# Reading an Interface, One Mutation at a Time

The surface at stake is a helix on the target studded with positive charge. K66, K70, K71 and R74 line it, with N63 at one end and a lone acid, E67, in their midst. Beside it lies a second patch, made up of D95, Q96, I98, N102 and D103. The target is an RloB domain-containing protein from Bacteroidota, and its sequence may be one domain of a larger protein.

Target sequence: MFSLNFNNMINISKRILILCEDKKSSKLYFESFKRDEKLKRELSSVNIEVIHPKDHSPVGLVNKAKEKKKKAKRDRNPYDEIWVVLDKDGHANLDQAISTANDNKITIALSVICFEYWILLHFEKTTRPFVKCDEIIKYIKRTHFAKYEKNTNCYLTLKDKVNFAIENGDWLLNQVKNDRERGSKVSEFSAFTNVHLLVRKLINPKYFNHKEKWKPFF

The binder is a 68-residue minibinder. Its first long helix lies against the target's basic helix, and a later loop reaches the second patch.

Starting binder sequence: GFGLDNPDYSPEFKAELAADFAEDQRKQARRIELIAYLRAHYAGEPIGLLPLEQWSYDDLEALYAEAQ

In silico complex, binder last:
């Protein structure tokens, strides 16, 4: 017999795993949520683990996520959510990484061309295309944030803009919606990020308490 | 490598990891067949079916079964 309050007792502590392709940009960004004093009380019920494994290719990251998922389940302490944060920068095996992630209920947060597209959305609503990550970085430094470096703590520095960035992320997804419905691969877009979907959860940690069935984004 | 060279993992757990990866390889080979069939079967139906390369294995098999 299951008591009415059993699920509430199980939901006191949530485990979230975030695997990052980039050690300096995305890993540092997501680690910084643990240091946000305004979120500290709400995050006390959420254990956020951020890692940058040695094999950080798209398939390598997903394979590490699978390993961590299986180990945690065997230890009877499963992750509630597992996210892999990827840049698209010409990797041949992105389709395999996405399909394998979907097979294993692992969520992909992808940025085209790189994580700095998410940083750019903190400053402007845009579909501006870039060919290389260095172009996004130079543009950000020239137009918005001259002191930007990959080792900048962008979450804490830019958190006053984060709701604007999330709105811009939603807007960007809507702008590419027709191309997605026509079956165009997201990896072929000149501008894309769904990182804001993870960030929205992290700034509203109560969303981790909802019992939703896993759904692939892609 | 991932996990197979981890000295803290038991030989039994390492065998489970290896079996999972072997199953993933089998699914990847089967995916090639499923996608080729579905692309031919649903030719002229691009909306909602693309990109099949990114679908989960179970969704591909479910669509294949529906197409029979």
């Amino acid at each position: 017999m299951f008591s009415l309050n059993f699920n509430n007792m199980i939901n006191i502590s949530k485990r979230i795993l975030i695997l990052c392709e980039d050690k300096k940009s995305s890993k540092l960004y997501f680690e910084s949520f643990k240091r946000d004093e305004k979120l500290k009380r709400e995050l006390s019920s959420v254990n956020i683990e951020v890692i940058h494994p040695k094999d950080h290719s798209p398939v390598g990251l997903v394979n590490k996520a699978k390993e961590k998922k299986k180990k945690a389940k065997r230890d009877r302490n499963p992750y509630d959510e597992i996210w892999v944060v990827l840049d698209k920068d010409g990797h041949a095996n992105l389709d395999q990484a996405i399909s394998t992630a979907n097979d294993n209920k692992i969520t992909i947060a992808l940025s085209v061309i790189c994580f700095e597209y998410w940083i750019l959305l903190h400053f402007e609503k845009t579909t501006r295309p870039f060919v290389k990550c260095d172009e996004i970085i130079k543009y950000i430094k020239r137009t918005h944030f001259a002191k930007y470096e990959k080792n900048t703590n962008c979450y804490l520095t830019l958190k006053d803009k984060v709701n604007f960035a999330i709105e811009n992320g939603d807007w960007l997804l809507n702008q590419v919606k027709n191309d997605r419905e026509r079956g165009s691969k997201v990896s072929e877009f000149s501008a894309f990020t769904n990182v804001h979907l993870l960030v929205r959860k992290l700034i509203n940690p109560k969303y981790f308490n909802h019992k939703e069935k896993w759904k692939p984004f892609f | 490598g991932f996990g197979l060279d981890n000295p803290d993992y038991s030989p039994e757990f390492k065998a489970e990891l290896a079996a999972d990866f072997a199953e993933d390889q089998r699914k990847q080979a089967r995916r090639i067949e499923l996608i080729a069939y579905l692309r031919a079967h649903y030719a002229g139906e691009p909306i909602g079916l693309l990109p099949l390369e990114q679908w989960s294995y179970d969704d591909l098999e479910a669509l294949y079964a529906e197409a029979q």

In the starting model, the binder's E16, D20 and D24 form salt bridges with the target's R74, K70 and K66. Y9 hydrogen-bonds to E67, F13 packs against K70, K71 and R74, and Q54 sits by D95 and I98. Every structure and every outcome here is computed from a modelled interface, not measured in a laboratory.

Each mutant below is compared with the current lead, the best design so far. Try to guess each result from the chemistry before reading on.

## 1. E16N

The E16N mutant is predicted to bind the target far less avidly than the current lead, which stays as it was. E16, on the binder's first helix, packs on the target's K70 and forms a salt bridge with R74. The model gives no dependable placement for N16, so its new contacts can't be read. A likely reason is charge: asparagine is polar but neutral, and cannot form a salt bridge with a basic residue.

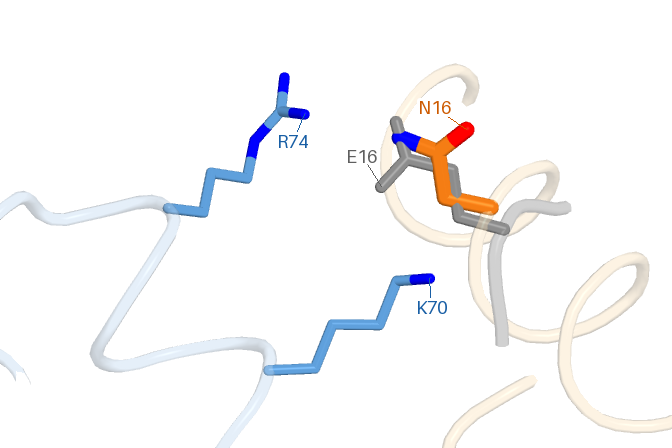
Close-up of E16N, with the old side chain in gray, the new one in orange, and the target's K70 and R74 in blue. Only one of the repeated predictions is pictured each time, with dashes for its possible hydrogen bonds; the description keeps to bonds found in a majority of the models.

## 2. L49M and Q54W

With L49M and Q54W together, the binder likely ranks far above the current lead. Both mutations are carried forward. Both sit in the loop after the first helix. L49 has no steady contact with the target, whereas M49 packs on the target's K177, R180 and F217, and its backbone hydrogen-bonds to R180. Q54 already hydrogen-bonds to D95 and packs on D95 and I98. W54 keeps those contacts and adds V186 and F218. Nearby, the binder's L50 gains packing on P216 and F217. The broad aromatic ring plausibly suits this partly greasy surface, but the gain belongs to the pair, and neither mutation can claim it alone.

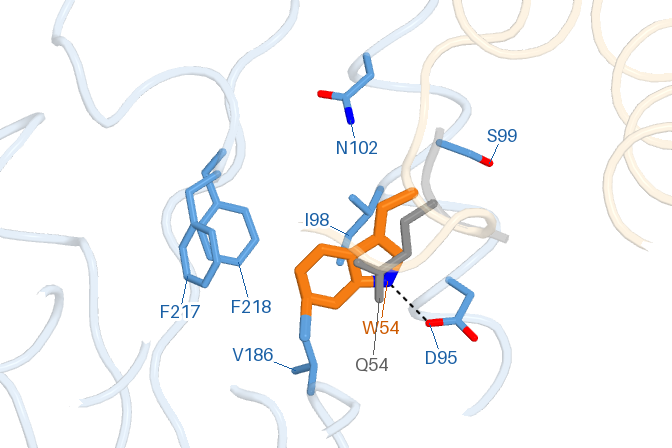
Close-up of Q54W with the target's D95, I98, S99, N102, V186, F217 and F218.

## 3. Y9R and D24L

The binder bearing Y9R and D24L is predicted to underperform the current lead by a wide margin, so neither mutation is kept. Y9, in the loop before the first helix, hydrogen-bonds to the target's E67 and packs on E67 and K71. D24, on the helix, forms a salt bridge with K66. Neither new side chain is placed reliably in the model. One plausible factor is that the pair swaps a negative charge for a neutral side chain and adds a positive one, on a target surface that is already strongly basic. How much each mutation costs can't be told.

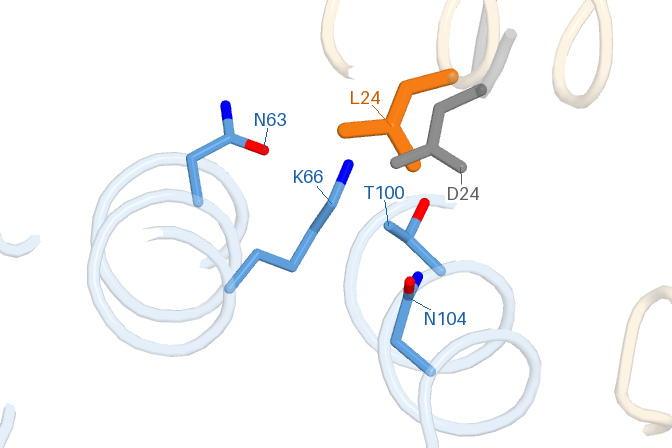
Close-up of D24L, laid onto the earlier design's pose, with the target's N63, K66, T100 and N104.

## 4. D20Y and W54N

Following D20Y and W54N, the target is expected to be bound less well than by the current lead, which remains in place. On the first helix, D20 packs on the target's K70 and forms a salt bridge with it. Y20 still packs on K70, reaches K66 and hydrogen-bonds to N104, but the salt bridge is gone. In the loop, N54 keeps the hydrogen bonds to D95 and N102 and the packing on I98, while losing V186 and F218. M49 also lets go of K177 and R180. Lost charge pairing and lost aromatic surface may both matter, and this mutant cannot separate them.

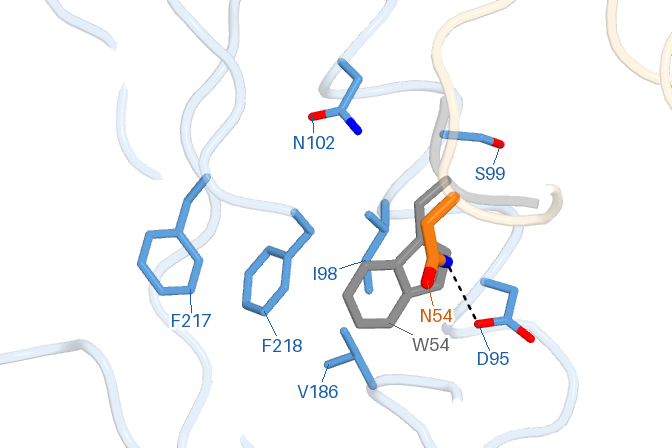
Close-up of W54N with the target's D95, I98, S99, N102, V186, F217 and F218.

## 5. L17R and S56D

When introduced into this binder together, L17R and S56D are predicted to impair binding severely, and the lead is unchanged. L17, on the first helix, packs on the target's K70. S56, just before the second helix, packs on N102. The model places neither replacement with any certainty. Charge offers a reasonable guess for both: R17 would bring a positive group towards a lysine, and D56 a negative one close to the target's D103. The two effects remain tangled.

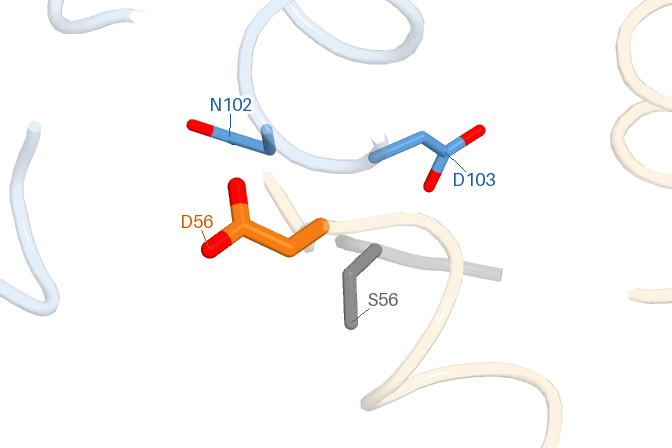
Close-up of S56D, laid onto the earlier design's pose, with the target's N102 and D103.

## 6. F2N

For F2N, the predicted binding call is improved relative to the current lead, so N2 is carried forward. F2 lies in the loop at the binder's start and packs on the target's N63. N2 makes only glancing contact with N63 and E67. Meanwhile F21, on the binder's first helix, now packs on N63 and K66, and the backbone of D20 hydrogen-bonds to K66. L50 loses its packing on P216. The result may reflect polarity: a large greasy ring gains little beside a polar asparagine, and a small polar side chain fits such surroundings more easily.

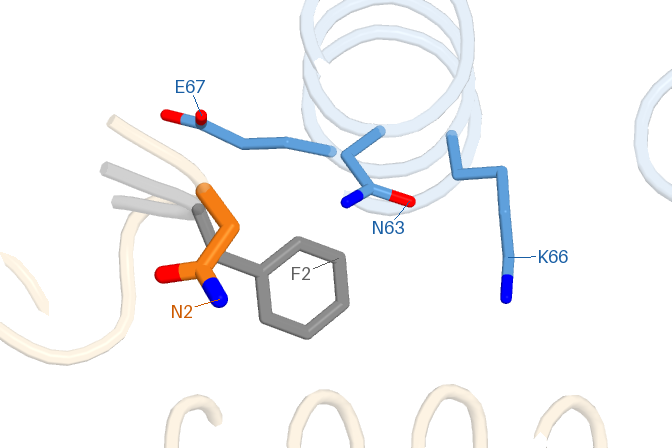
Close-up of F2N with the target's N63, K66 and E67.

## 7. G3S

The G3S mutant should, by prediction, bind the target less avidly than the current lead, so G3 stays. G3 has no side chain to offer, but its backbone hydrogen-bonds to the target's E67. S3 hydrogen-bonds to E67 through its side chain and packs on it, yet the backbone bond is lost. So are the D20 backbone bond to K66 and some packing by F21 and W54, while R31 gains packing on S99. Even a small side chain here seems to disturb more than it adds.

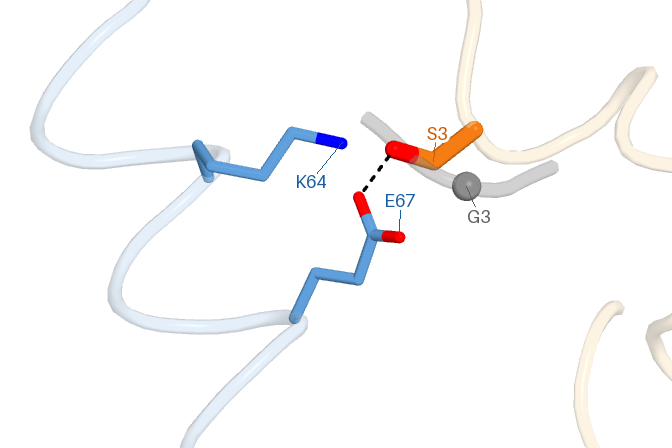
Close-up of G3S with the target's K64 and E67.

## 8. Y9W

With Y9W, the binder likely ranks below the current lead, and Y9 is retained. Both side chains pack on the target's E67 and K71, so the aromatic contact survives. What disappears is the hydrogen bond from Y9 to E67, along with the backbone bond from D20 to K66. The M49 backbone gains a bond to R180. The probable lesson is that aromatic bulk alone does not replace tyrosine's polar contact with the acid.

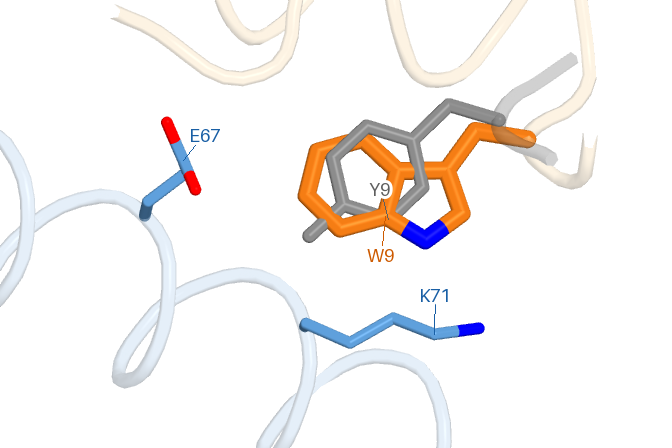
Close-up of Y9W with the target's E67 and K71.

## 9. I47Q

The binder bearing I47Q is predicted to perform about like the current lead, so the mutation is not adopted. I47 sits in the loop ahead of M49 and only grazes the target's R180. Q47 has no steady contact at all, though P51 gains packing on K185. A side chain that contributes so little can probably change polarity without much consequence.

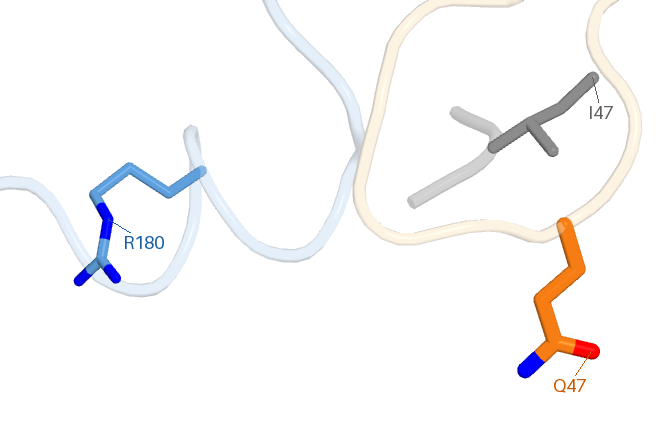
Close-up of I47Q with the target's R180.

## 10. Q25L

Following Q25L, the target is expected to be bound about as well as by the current lead, which is kept. Q25 is on the first helix, at the margin of the interface, where it lightly touches the target's Q96. L25 does the same. The D20 side chain loses its packing on K70, without a visible effect on the prediction. Exchanging a polar side chain for a greasy one probably matters little where contact is so slight.

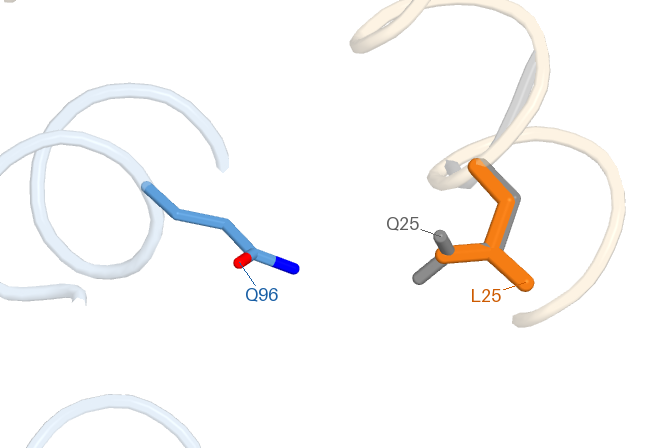
Close-up of Q25L with the target's Q96.

## 11. N6R

When introduced into this binder, N6R is predicted to have almost no effect on binding, and N6 stays. N6, in the opening loop, makes faint contact with the target's E67. R6 forms a salt bridge with E67, which looks like a clear gain, but it also sits close to K64, another positive charge. The attraction and the repulsion may roughly cancel.

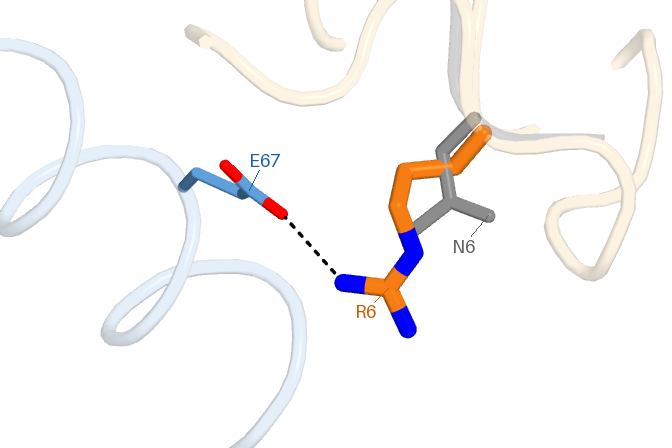
Close-up of N6R with the target's E67.

## 12. F13Y and G48V

For F13Y with G48V, the predicted binding call is greatly weakened relative to the current lead, and neither is kept. F13, on the first helix, packs on the target's K70, K71 and R74, and Y13 still does. G48, in the later loop, gives a backbone hydrogen bond to R180, while V48 only brushes E181. W54 gains K185 and S187, but L17 loses E67, L50 loses F217 and D20 loses its backbone bond to K66. Valine's added bulk may be what costs the bond at R180, though the pair leaves the blame unassigned.

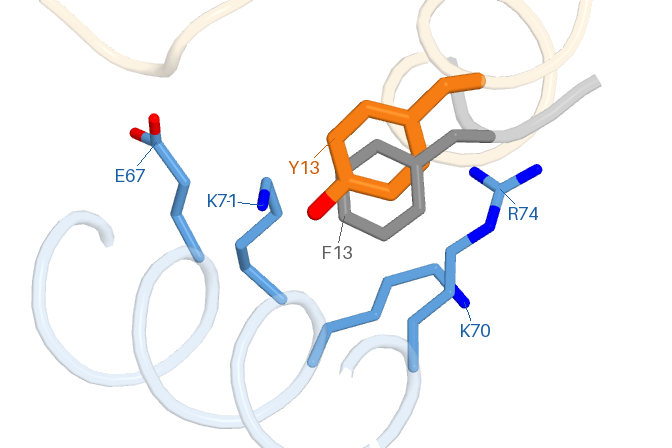
Close-up of F13Y with the target's E67, K70, K71 and R74.

## 13. F13I

The F13I mutant should, by prediction, bind the target far less avidly than the current lead, so F13 remains. Here the position is tested alone. F13 packs on the target's K70, K71 and R74, but I13 reaches only R74. Further losses follow: the G3 backbone bond to E67, Y9's packing on K71 and L17's packing on E67. Isoleucine is greasy too, but it is smaller and has no aromatic ring, so it probably cannot cover the same stretch of basic side chains.

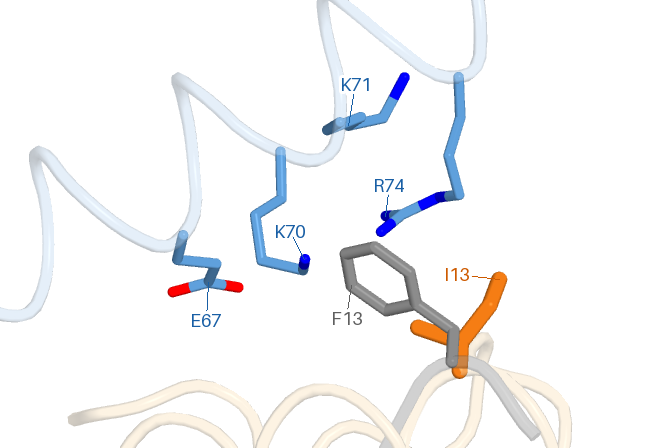
Close-up of F13I with the target's E67, K70, K71 and R74.

## 14. N6S and D24Q

With N6S and D24Q, the binder likely ranks below the current lead, which carries on unchanged. N6 barely meets the target's E67, and S6 has no steady contact. D24 packs on K66 and T100, forms a salt bridge with K66 and hydrogen-bonds to N104. Q24 holds on to T100 and N104 and adds a hydrogen bond to D103, but loses K66. The backbone bonds from G3 and D20 vanish as well. Loss of the negative charge facing K66 is a plausible cause, though the mutations were made together.

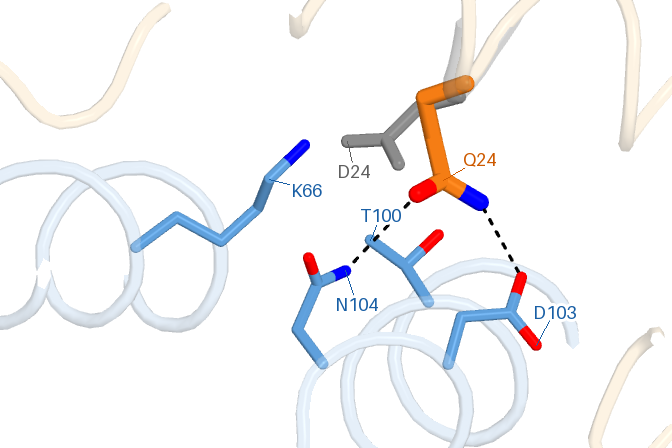
Close-up of D24Q with the target's K66, T100, D103 and N104.

## 15. G3K

The binder bearing G3K is predicted to underperform the current lead, and G3 is kept. Opposite charges might suggest that lysine would pair with the target's E67. In the model, K3 has no steady contact, and the backbone bond from G3 to E67 is lost, as is the D20 backbone bond to K66. As with serine, a side chain at this position seems to come at the expense of the backbone contact.

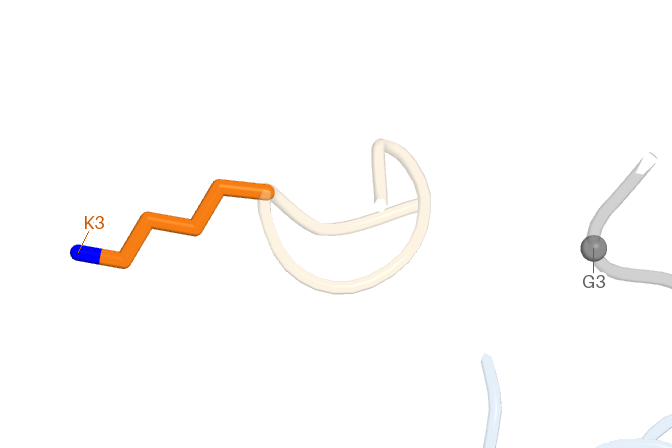
Close-up of G3K, with the old binder laid onto the new pose and no target residue near enough to draw.

## 16. G44E

Following G44E, the target is expected to be bound about as well as by the current lead, which stays. G44 lies in the loop after the first helix and has no steady contact with the target. Nor does E44. A charge this far from the partner probably has little to act on.

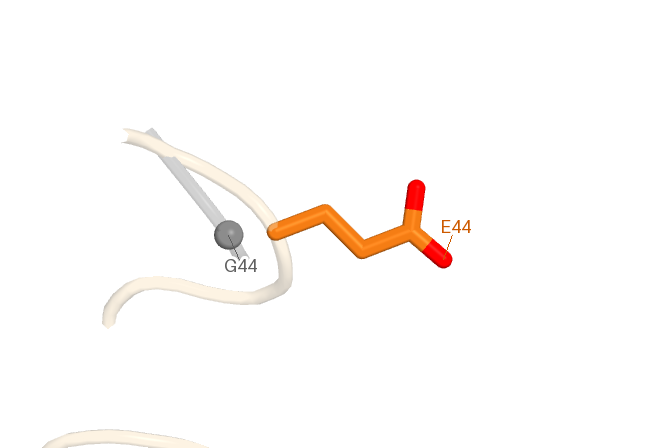
Close-up of G44E, with no target residue near enough to draw.

## 17. Y9E

When introduced into this binder, Y9E is predicted to impair binding, so Y9 remains. E9 packs on the target's K71 and forms a salt bridge with it, but gives up Y9's hydrogen bond to E67 and packing against it. Elsewhere, the G3 backbone bond, the salt bridge from E16 to R74 and D20's packing on K70 are lost. The new acid probably sits uneasily near E67, which carries the same charge.

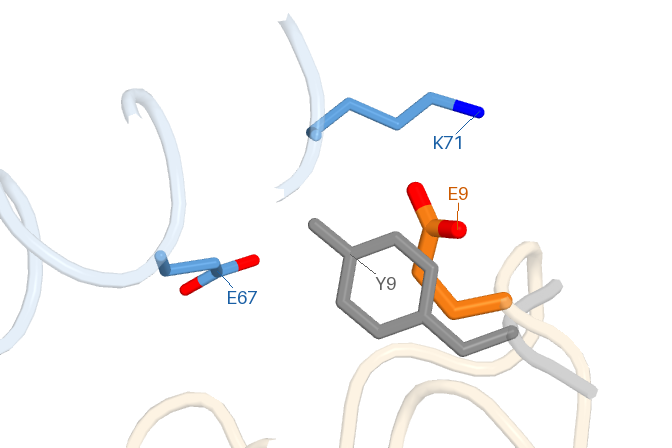
Close-up of Y9E with the target's E67 and K71.

## 18. Q25Y

For Q25Y, the predicted binding call is essentially unchanged relative to the current lead, and Q25 stays. Q25 hardly meets the target's Q96, and Y25 has no steady contact. L50 picks up packing on P216. A larger aromatic side chain probably adds little where it finds no partner.

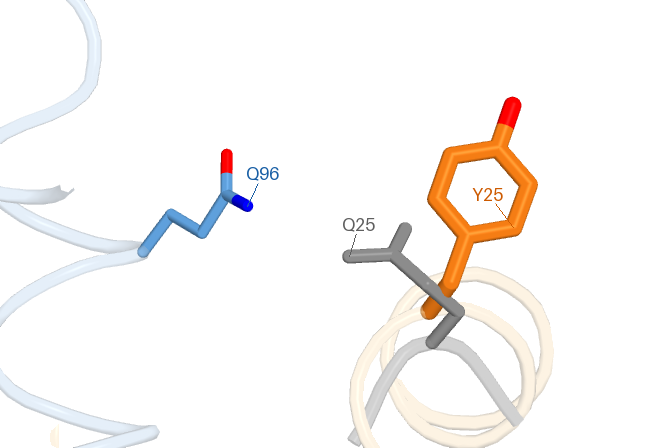
Close-up of Q25Y with the target's Q96.

## The final design

The overall best is the lead set by F2N, which carries F2N, L49M and Q54W. It is predicted to bind far better than the starting design.

Final binder sequence: GNGLDNPDYSPEFKAELAADFAEDQRKQARRIELIAYLRAHYAGEPIGMLPLEWWSYDDLEALYAEAQ

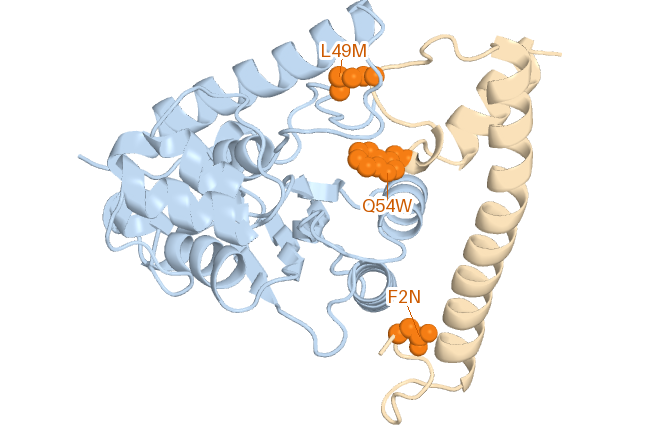
The whole final complex, with the target in pale blue, the binder in pale orange, and the side chains that differ from the start as orange spheres.

## What this target wants from a binder

The predictions favor a binder helix that sets acids against the target's basic helix. E16 has the clearest support, since losing its charge alone is costly. D20 and D24 point the same way, but were only changed alongside other residues. Between the acids, position 13 wants a broad aromatic: isoleucine fares far worse, and tyrosine was tried only with G48V.

Around the target's E67, the best choices are specific. Tyrosine at position 9 combines packing with a hydrogen bond, and neither tryptophan nor glutamate matches it. Glycine at position 3 is favored over serine and lysine, seemingly because its backbone does the work. At position 2, small and polar is preferred to large and greasy.

In the later loop, M49 and W54 together bring a large predicted gain by covering the mixed greasy and polar surface near I98 and F217. Their separate shares are unknown. G48 is best left alone, with the caution that it was changed only in a pair. Positions 25, 44 and 47 tolerate the changes tried, as does position 6 with arginine, so they offer little leverage.

What to avoid is neutralizing the acids that face lysine and arginine, shrinking the aromatic at position 13, and trusting a new contact by itself. Several mutants gain a salt bridge or hydrogen bond and still do no better, because other contacts are lost or like charges come close.